# Minibinder design against a Chloroflexota helix-turn-helix regulator

The target was a helix-turn-helix transcriptional regulator from a Chloroflexota bacterium, possibly just one domain of it.

Target sequence: MKTGSSAPRVWLNPVAVWELLDRLDISQNQLARLAGISPGHLSLLMNGKRSPAPGVRRRLMKALGVDDFHVLFVMERPAAADWSAETTTTPKRKKGDTQGHSE

Its binding site combined helical residues (P14, V15, W18, E19, D22, M46, N47), strand residues (W11, L12, V74) and loop residues (N13, G48, K49).

Starting minibinder, 87 residues: SLSPEARRWLRMFGKVLKRMGGPPKAVKRDIDKLRAIIAKGPTEDTFDEAEDEIDRIVSKYAASPIQARIMSYEMAKKLMAIFDAAN

Folding the sequences together gives this model.
Amino acid sequence: MKTGSSAPRVWLNPVAVWELLDRLDISQNQLARLAGISPGHLSLLMNGKRSPAPGVRRRLMKALGVDDFHVLFVMERPAAADWSAETTTTPKRKKGDTQGHSE
Amino acid sequence: SLSPEARRWLRMFGKVLKRMGGPPKAVKRDIDKLRAIIAKGPTEDTFDEAEDEIDRIVSKYAASPIQARIMSYEMAKKLMAIFDAAN
């Protein structure tokens, strides 16, 4: 099925998870239970030591009530491209027109 | 001095660092230094200095290089949005 070996890896965004745990008033262990994975498995995901498989990703989204993949996950592009994007600085600050066009 | 949004961001970062295993006193020192930088005002120079400090702090506590990169990017991105909204 796969045509190449450099499919992008997906990583869990731990900041997003911690913020959601605060809002939902649940613990990381409770999240693991809701997502049907062990606490150790979730710890590996949060620590960036394991890439979540598609089924795990769907369960985490459901458990946290998130519909937008990019709220919880960061895509790592194929090797050369991903780490180039990693070194990309934040977008240049821009003072454009705001919604206050009246004069 | 500090907008409410920047104060919330600092509190959130402190919580994150403790969850990463940062000892409370070390986290407080790191957050206090970062607060002093941000208090200089929401300018591009301040953001650049804050971004460097975020990288330094995250590198101390991250459990892996992947976590460090994600954490630094996400924290800096949130701070940039706060600075943009203040201008």

The binder met this site with helix 1, helix 4 and the loop before helix 4. All structures and binding changes here were computed rather than measured. Each variant was built on and compared with the baseline, the best design up to that point. Swaps always refer to binder residues.

## 1. Q67L and F83L

In helix 4, Q67 hydrogen-bonded to the backbone of target M46 and lay against N47, while F83 made no lasting target contact. Predicted affinity was far lower, and the variant could not be placed reliably on the target. Leucine cannot supply that hydrogen bond, a plausible cause, though F83L may have contributed.

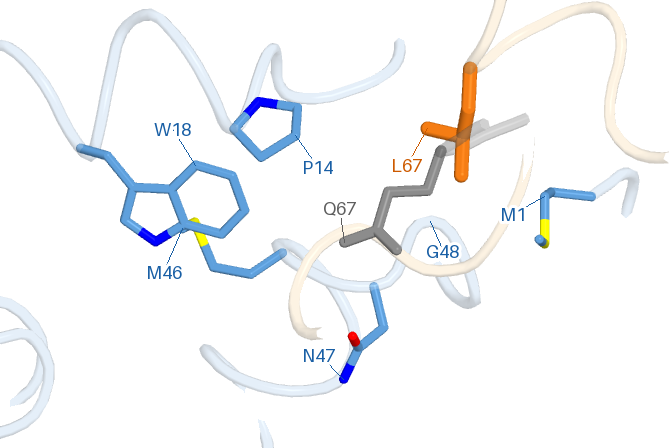
Q67L near target W18, M46 and N47, with the old side chain gray, the new one orange and target residues blue. The close-ups each come from a single predicted structure, whose polar contacts are dashed; the discussion ignores those that don't recur across predictions.

## 2. V16A and R69K

V16 in helix 1 rested on target W18, and R69 in helix 4 grazed target W83. The pair was predicted to be helpful and became the baseline. In a shifted pose, A16 still met W18 and K69 brushed target T87. Alanine suits a helix better than valine, but neither swap could be credited alone.

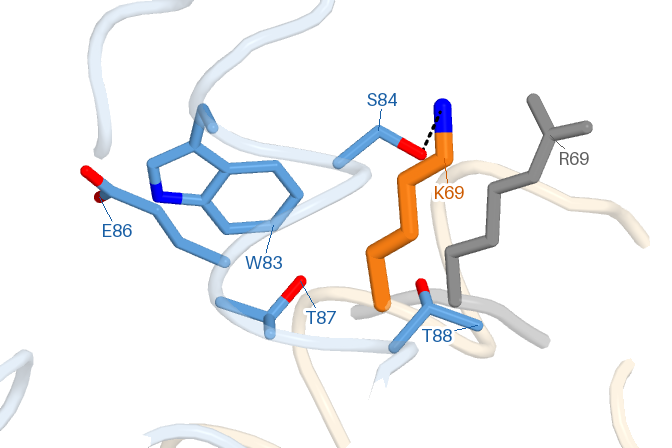
R69K near target W83, S84 and T87.

## 3. Y73F and K77E

Neither of these helix 4 positions had a steady target contact. Predicted affinity fell. The pose moved and the new residues also stayed clear of the target, so contacts did not explain the loss.

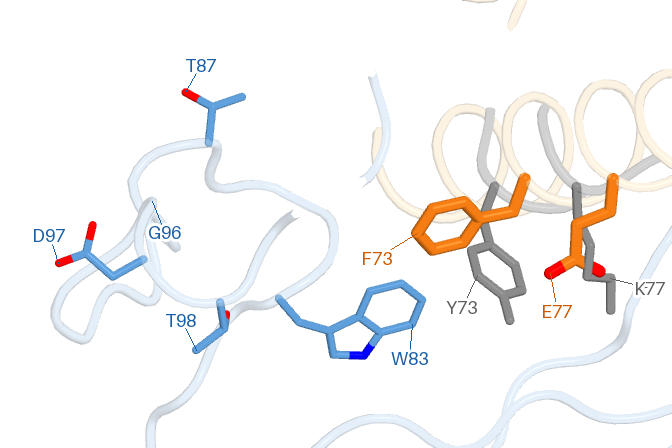
Y73F and K77E with target W83, T87 and D97.

## 4. I66Q and K69R

I66 in helix 4 packed against target W11 and G48, while K69 skimmed T87. The swaps were predicted to be harmful. Q66 kept both partners, and R69 had no stable contact. A polar amide may cover the tryptophan less well than isoleucine, although the return to arginine could also have mattered.

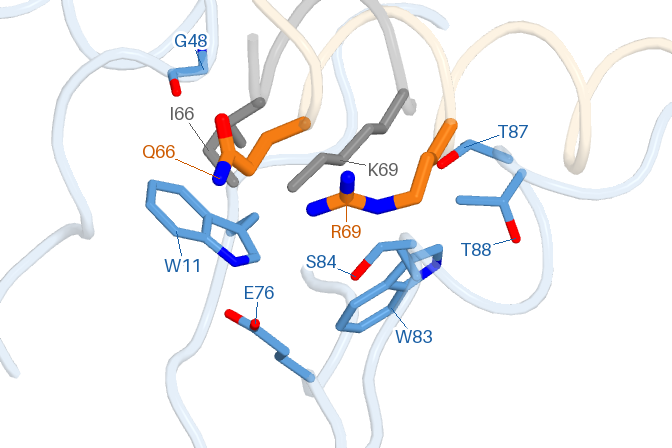
I66Q and K69R with target W11, G48, W83 and T87.

## 5. A63F and S72Q

Loop residue A63 sat against target N47, and S72 in helix 4 had no regular partner. This variant had lower predicted affinity. F63 still met N47, Q72 found nothing, and binder S64 gained packing on target K49. A bulky ring may fit poorly against this polar patch.

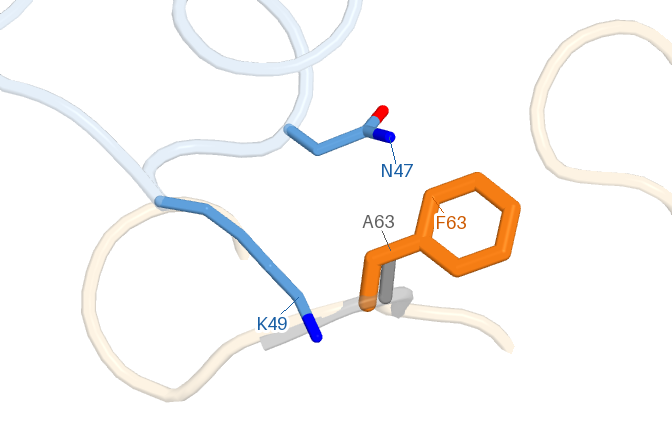
A63F beside target N47 and K49.

## 6. E51M and S72A

E51 in helix 3 only brushed target P91, and S72 had no steady contact. The combination was predicted to be very harmful. Neither new residue engaged the target in the altered pose, and losing so faint a contact hardly explained the drop.

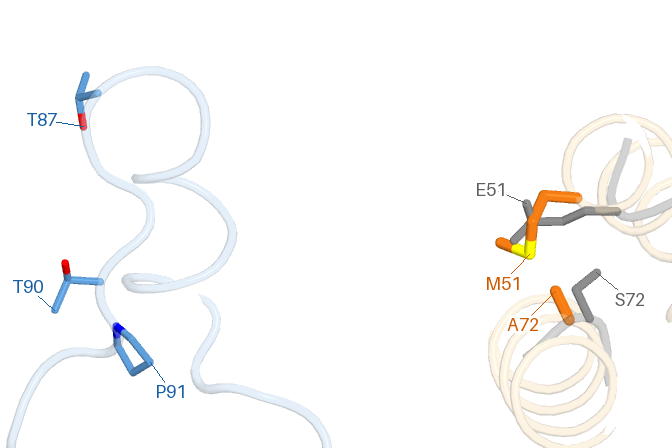
E51M and S72A with target T87, T90 and P91.

## 7. K69L and A81E

K69 lightly touched target T87, whereas A81, also in helix 4, had no lasting partner. Predicted affinity was lower. Neither replacement held a target contact. Both swaps made the binder more negative, perhaps unfavorable near target E19 and D22.

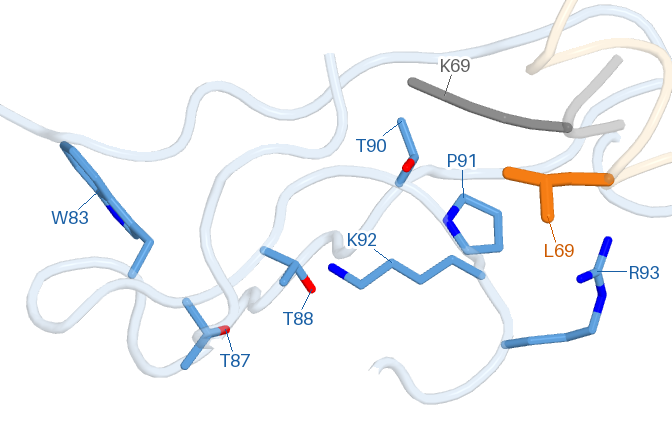
K69L near target W83, T87 and P91.

## 8. T43S and K69M

Loop residue T43 made no steady target contact, and K69 just reached target T87. Together the swaps were predicted to be harmful. S43 and M69 both stayed off the target. The pattern hinted at a preference for lysine at 69, though every replacement had come with another swap.

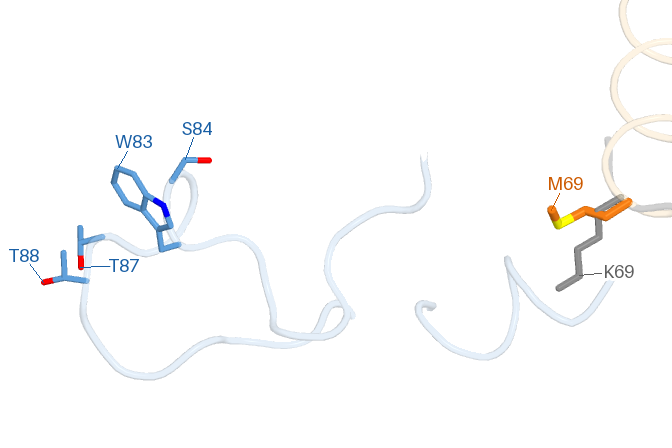
K69M near target W83, T87 and T88.

## 9. R19F and Y73N

R19 in helix 1 lay on target W18 and formed a salt bridge with D22, while Y73 had no consistent partner. Predicted affinity dropped. F19 kept neither interaction and N73 made none, though binder K69 now packed on target E76 and binder K78 on V15. Arginine can both cover a ring and pair with an acid, and losing that dual role probably cost binding in the model.

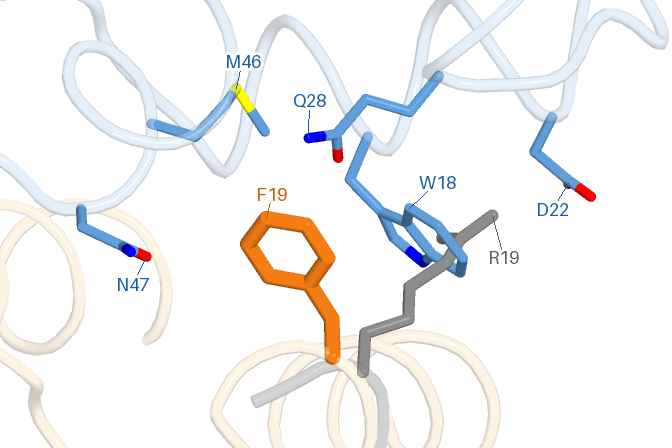
R19F near target W18, D22 and Q28.

## 10. A16V and D55E

A16 touched target W18, and D55 in helix 3 had no steady contact. The variant came out lower in predicted affinity. V16 still met W18 and E55 gained no partner, but binder E74 lost its packing on target V15. Valine's branching may have disturbed how the helices sat.

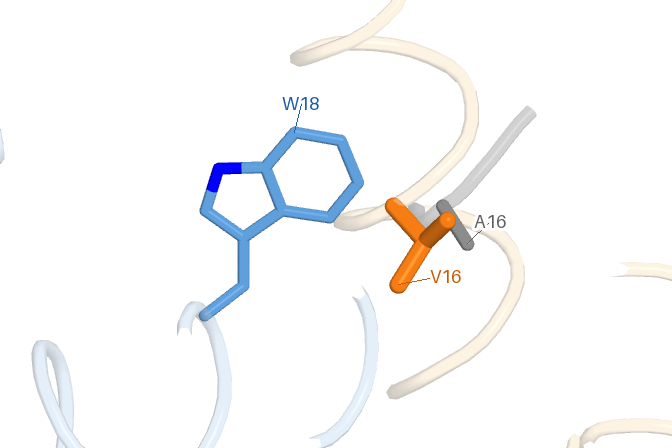
A16V beside target W18.

## 11. E74L and M80L

In helix 4, E74 hydrogen-bonded to target N13 and packed against N13 and V15, while M80 made no lasting contact. These swaps were predicted to be strongly harmful. L74 kept the packing without the hydrogen bond, and L80 stayed unengaged. Binder S64 gained target K49, but binder I70 lost N13 and binder M71 lost W18. The hydrogen bond may have held helix 4 in register.

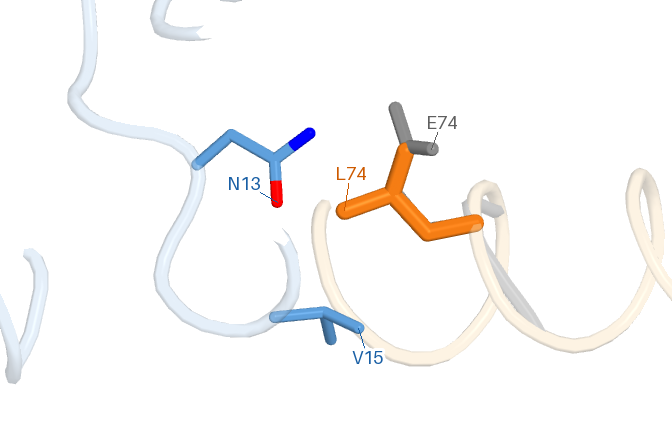
E74L with target N13 and V15, the old binder laid onto the new pose.

## 12. A16V and A76F

A16 rested on target W18, and A76 in helix 4 had no regular partner. Predicted affinity went down. V16 retained W18 and F76 found no contact. Binder S64 and I66 gained packing on target K49 and W83 respectively, but binder R19 lost its salt bridge to D22, and S64 its hydrogen bond to the G48 backbone. The added packing apparently could not replace those polar links.

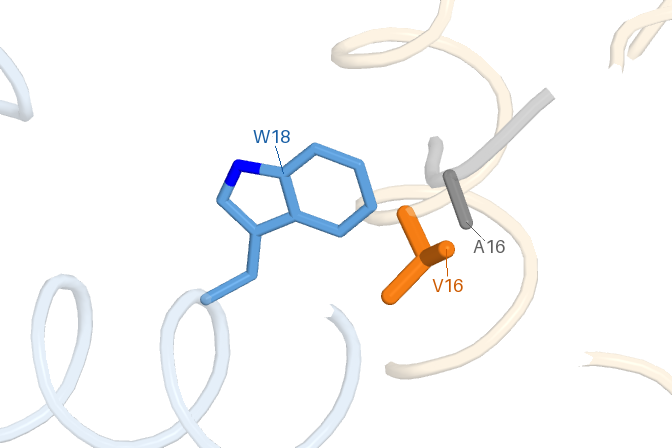
A16V next to target W18.

## 13. I66H and A76Y

I66 covered target W11 and G48, whereas A76 had no steady contact. Predicted affinity was much lower. H66 kept W11 but lost G48, and Y76 did not engage. A rigid ring may fit this spot badly, or the tyrosine's bulk may have disturbed the binder.

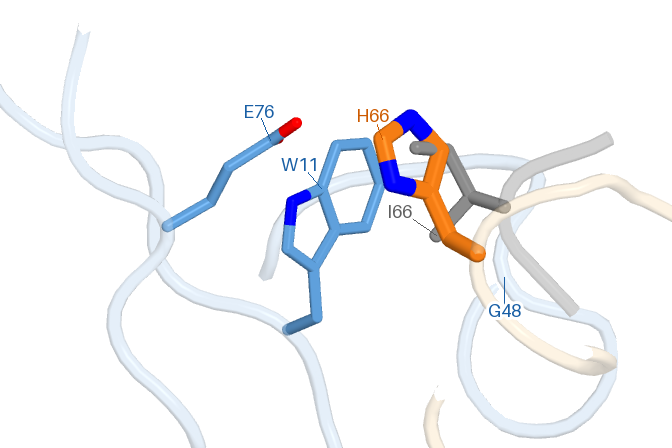
I66H near target W11, G48 and E76.

## 14. K15Y and I70F

K15 in helix 1 formed a salt bridge with target D22, and I70 in helix 4 packed on target N13 and P14. The pair was predicted to be severely harmful. No trustworthy binding arrangement emerged. Removing the charge, crowding the center of the site, or both could have been responsible.

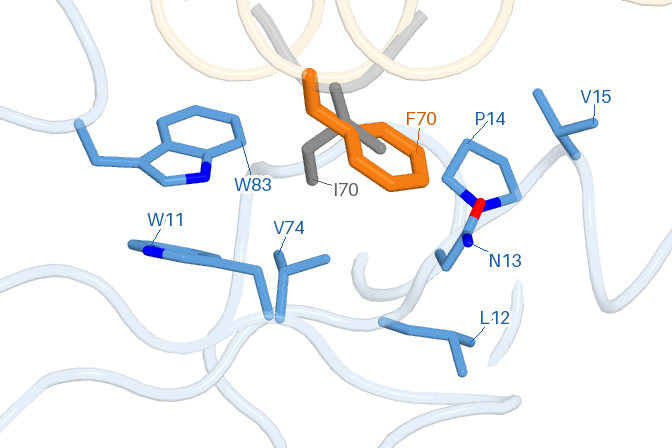
I70F near target W11, N13, P14 and V74, the variant laid onto the earlier design's pose.

## 15. I66R and M80R

I66 lay against target W11 and G48, and M80 had no stable partner. The swaps were predicted to be harmless, with affinity about level, and were not carried forward. R66 kept both contacts and added a salt bridge to target E76, while R80 made none. Binder S64 lost its hydrogen bond to the G48 backbone, possibly cancelling the gain.

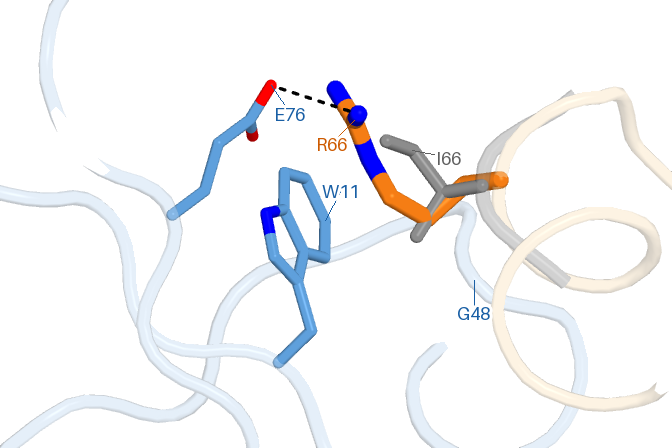
I66R with target W11, G48 and E76.

## 16. R19Q and K77Q

R19 packed on target W18 and paired with D22, while K77 made no steady contact. Predicted affinity fell sharply. Q19 only grazed target W18 and Q28, and Q77 had no partner. As with phenylalanine, losing the salt bridge and ring packing was a likely cause, perhaps compounded by removing a second positive charge.

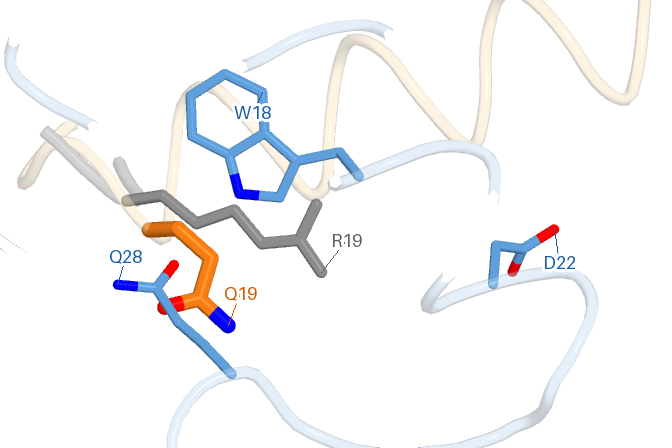
R19Q near target W18, D22 and Q28.

## 17. A16Y and M80R

A16 touched target W18, and M80 had no lasting contact. Predicted affinity rose, and this variant became the baseline. In the shifted pose, Y16 packed on W18 while R80 stayed off the target. Tyrosine may offer a broad aromatic face without valine's branching next to the backbone, though M80R could share the credit.

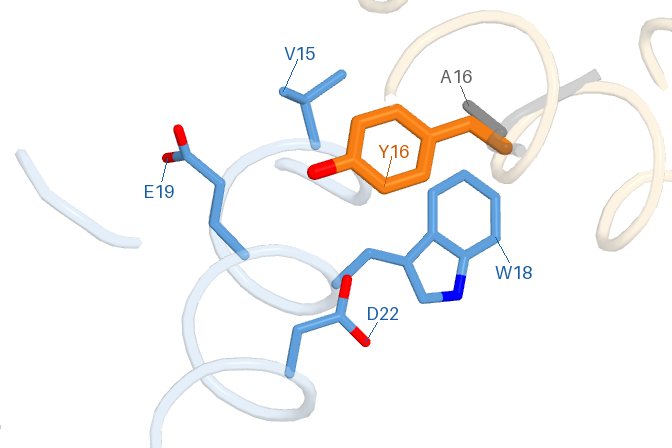
A16Y near target V15, W18, E19 and D22.

## The final design and what the target wants

Variant 17 was the best overall, differing from the start by V16Y, R69K and M80R. Its predicted affinity was far higher than the starting design's, and its interface was modelled with confidence.

Final sequence: SLSPEARRWLRMFGKYLKRMGGPPKAVKRDIDKLRAIIAKGPTEDTFDEAEDEIDRIVSKYAASPIQAKIMSYEMAKKLRAIFDAAN

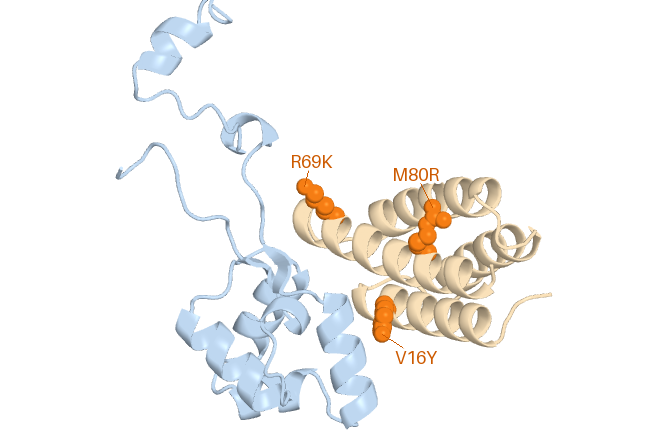
The final complex, with the target pale blue, the binder pale orange and side chains that differ from the start as orange spheres.

On helix 1, the predictions favored positive K15 and R19 facing target D22, with Y16, R19 and M20 gathered on target W18. At position 16, designs with tyrosine or alanine fared better than those with valine.

In the loop and helix 4, they favored a small A63 against target N47, and polar S64 and Q67 bonding to the target backbone from M46 to G48. Isoleucine suited position 66 over target W11 and G48, and arginine appeared tolerable there. Hydrophobic I70, M71 and M75 covered the patch around target P14 and V15, while E74 hydrogen-bonded to target N13 and K78 paired with target E19. Binder M20, S64, M71, M75 and K78 were never swapped, so their roles rested on the modelled contacts alone.

Since all swaps came in pairs, single-position preferences remained inferences. The predictions argued against removing the positive charges at 15 and 19, putting leucine at 67 or 74, or placing rings at 63, 66 or 70. They also called for care outside the site, where swaps lowered predicted affinity for no visible reason.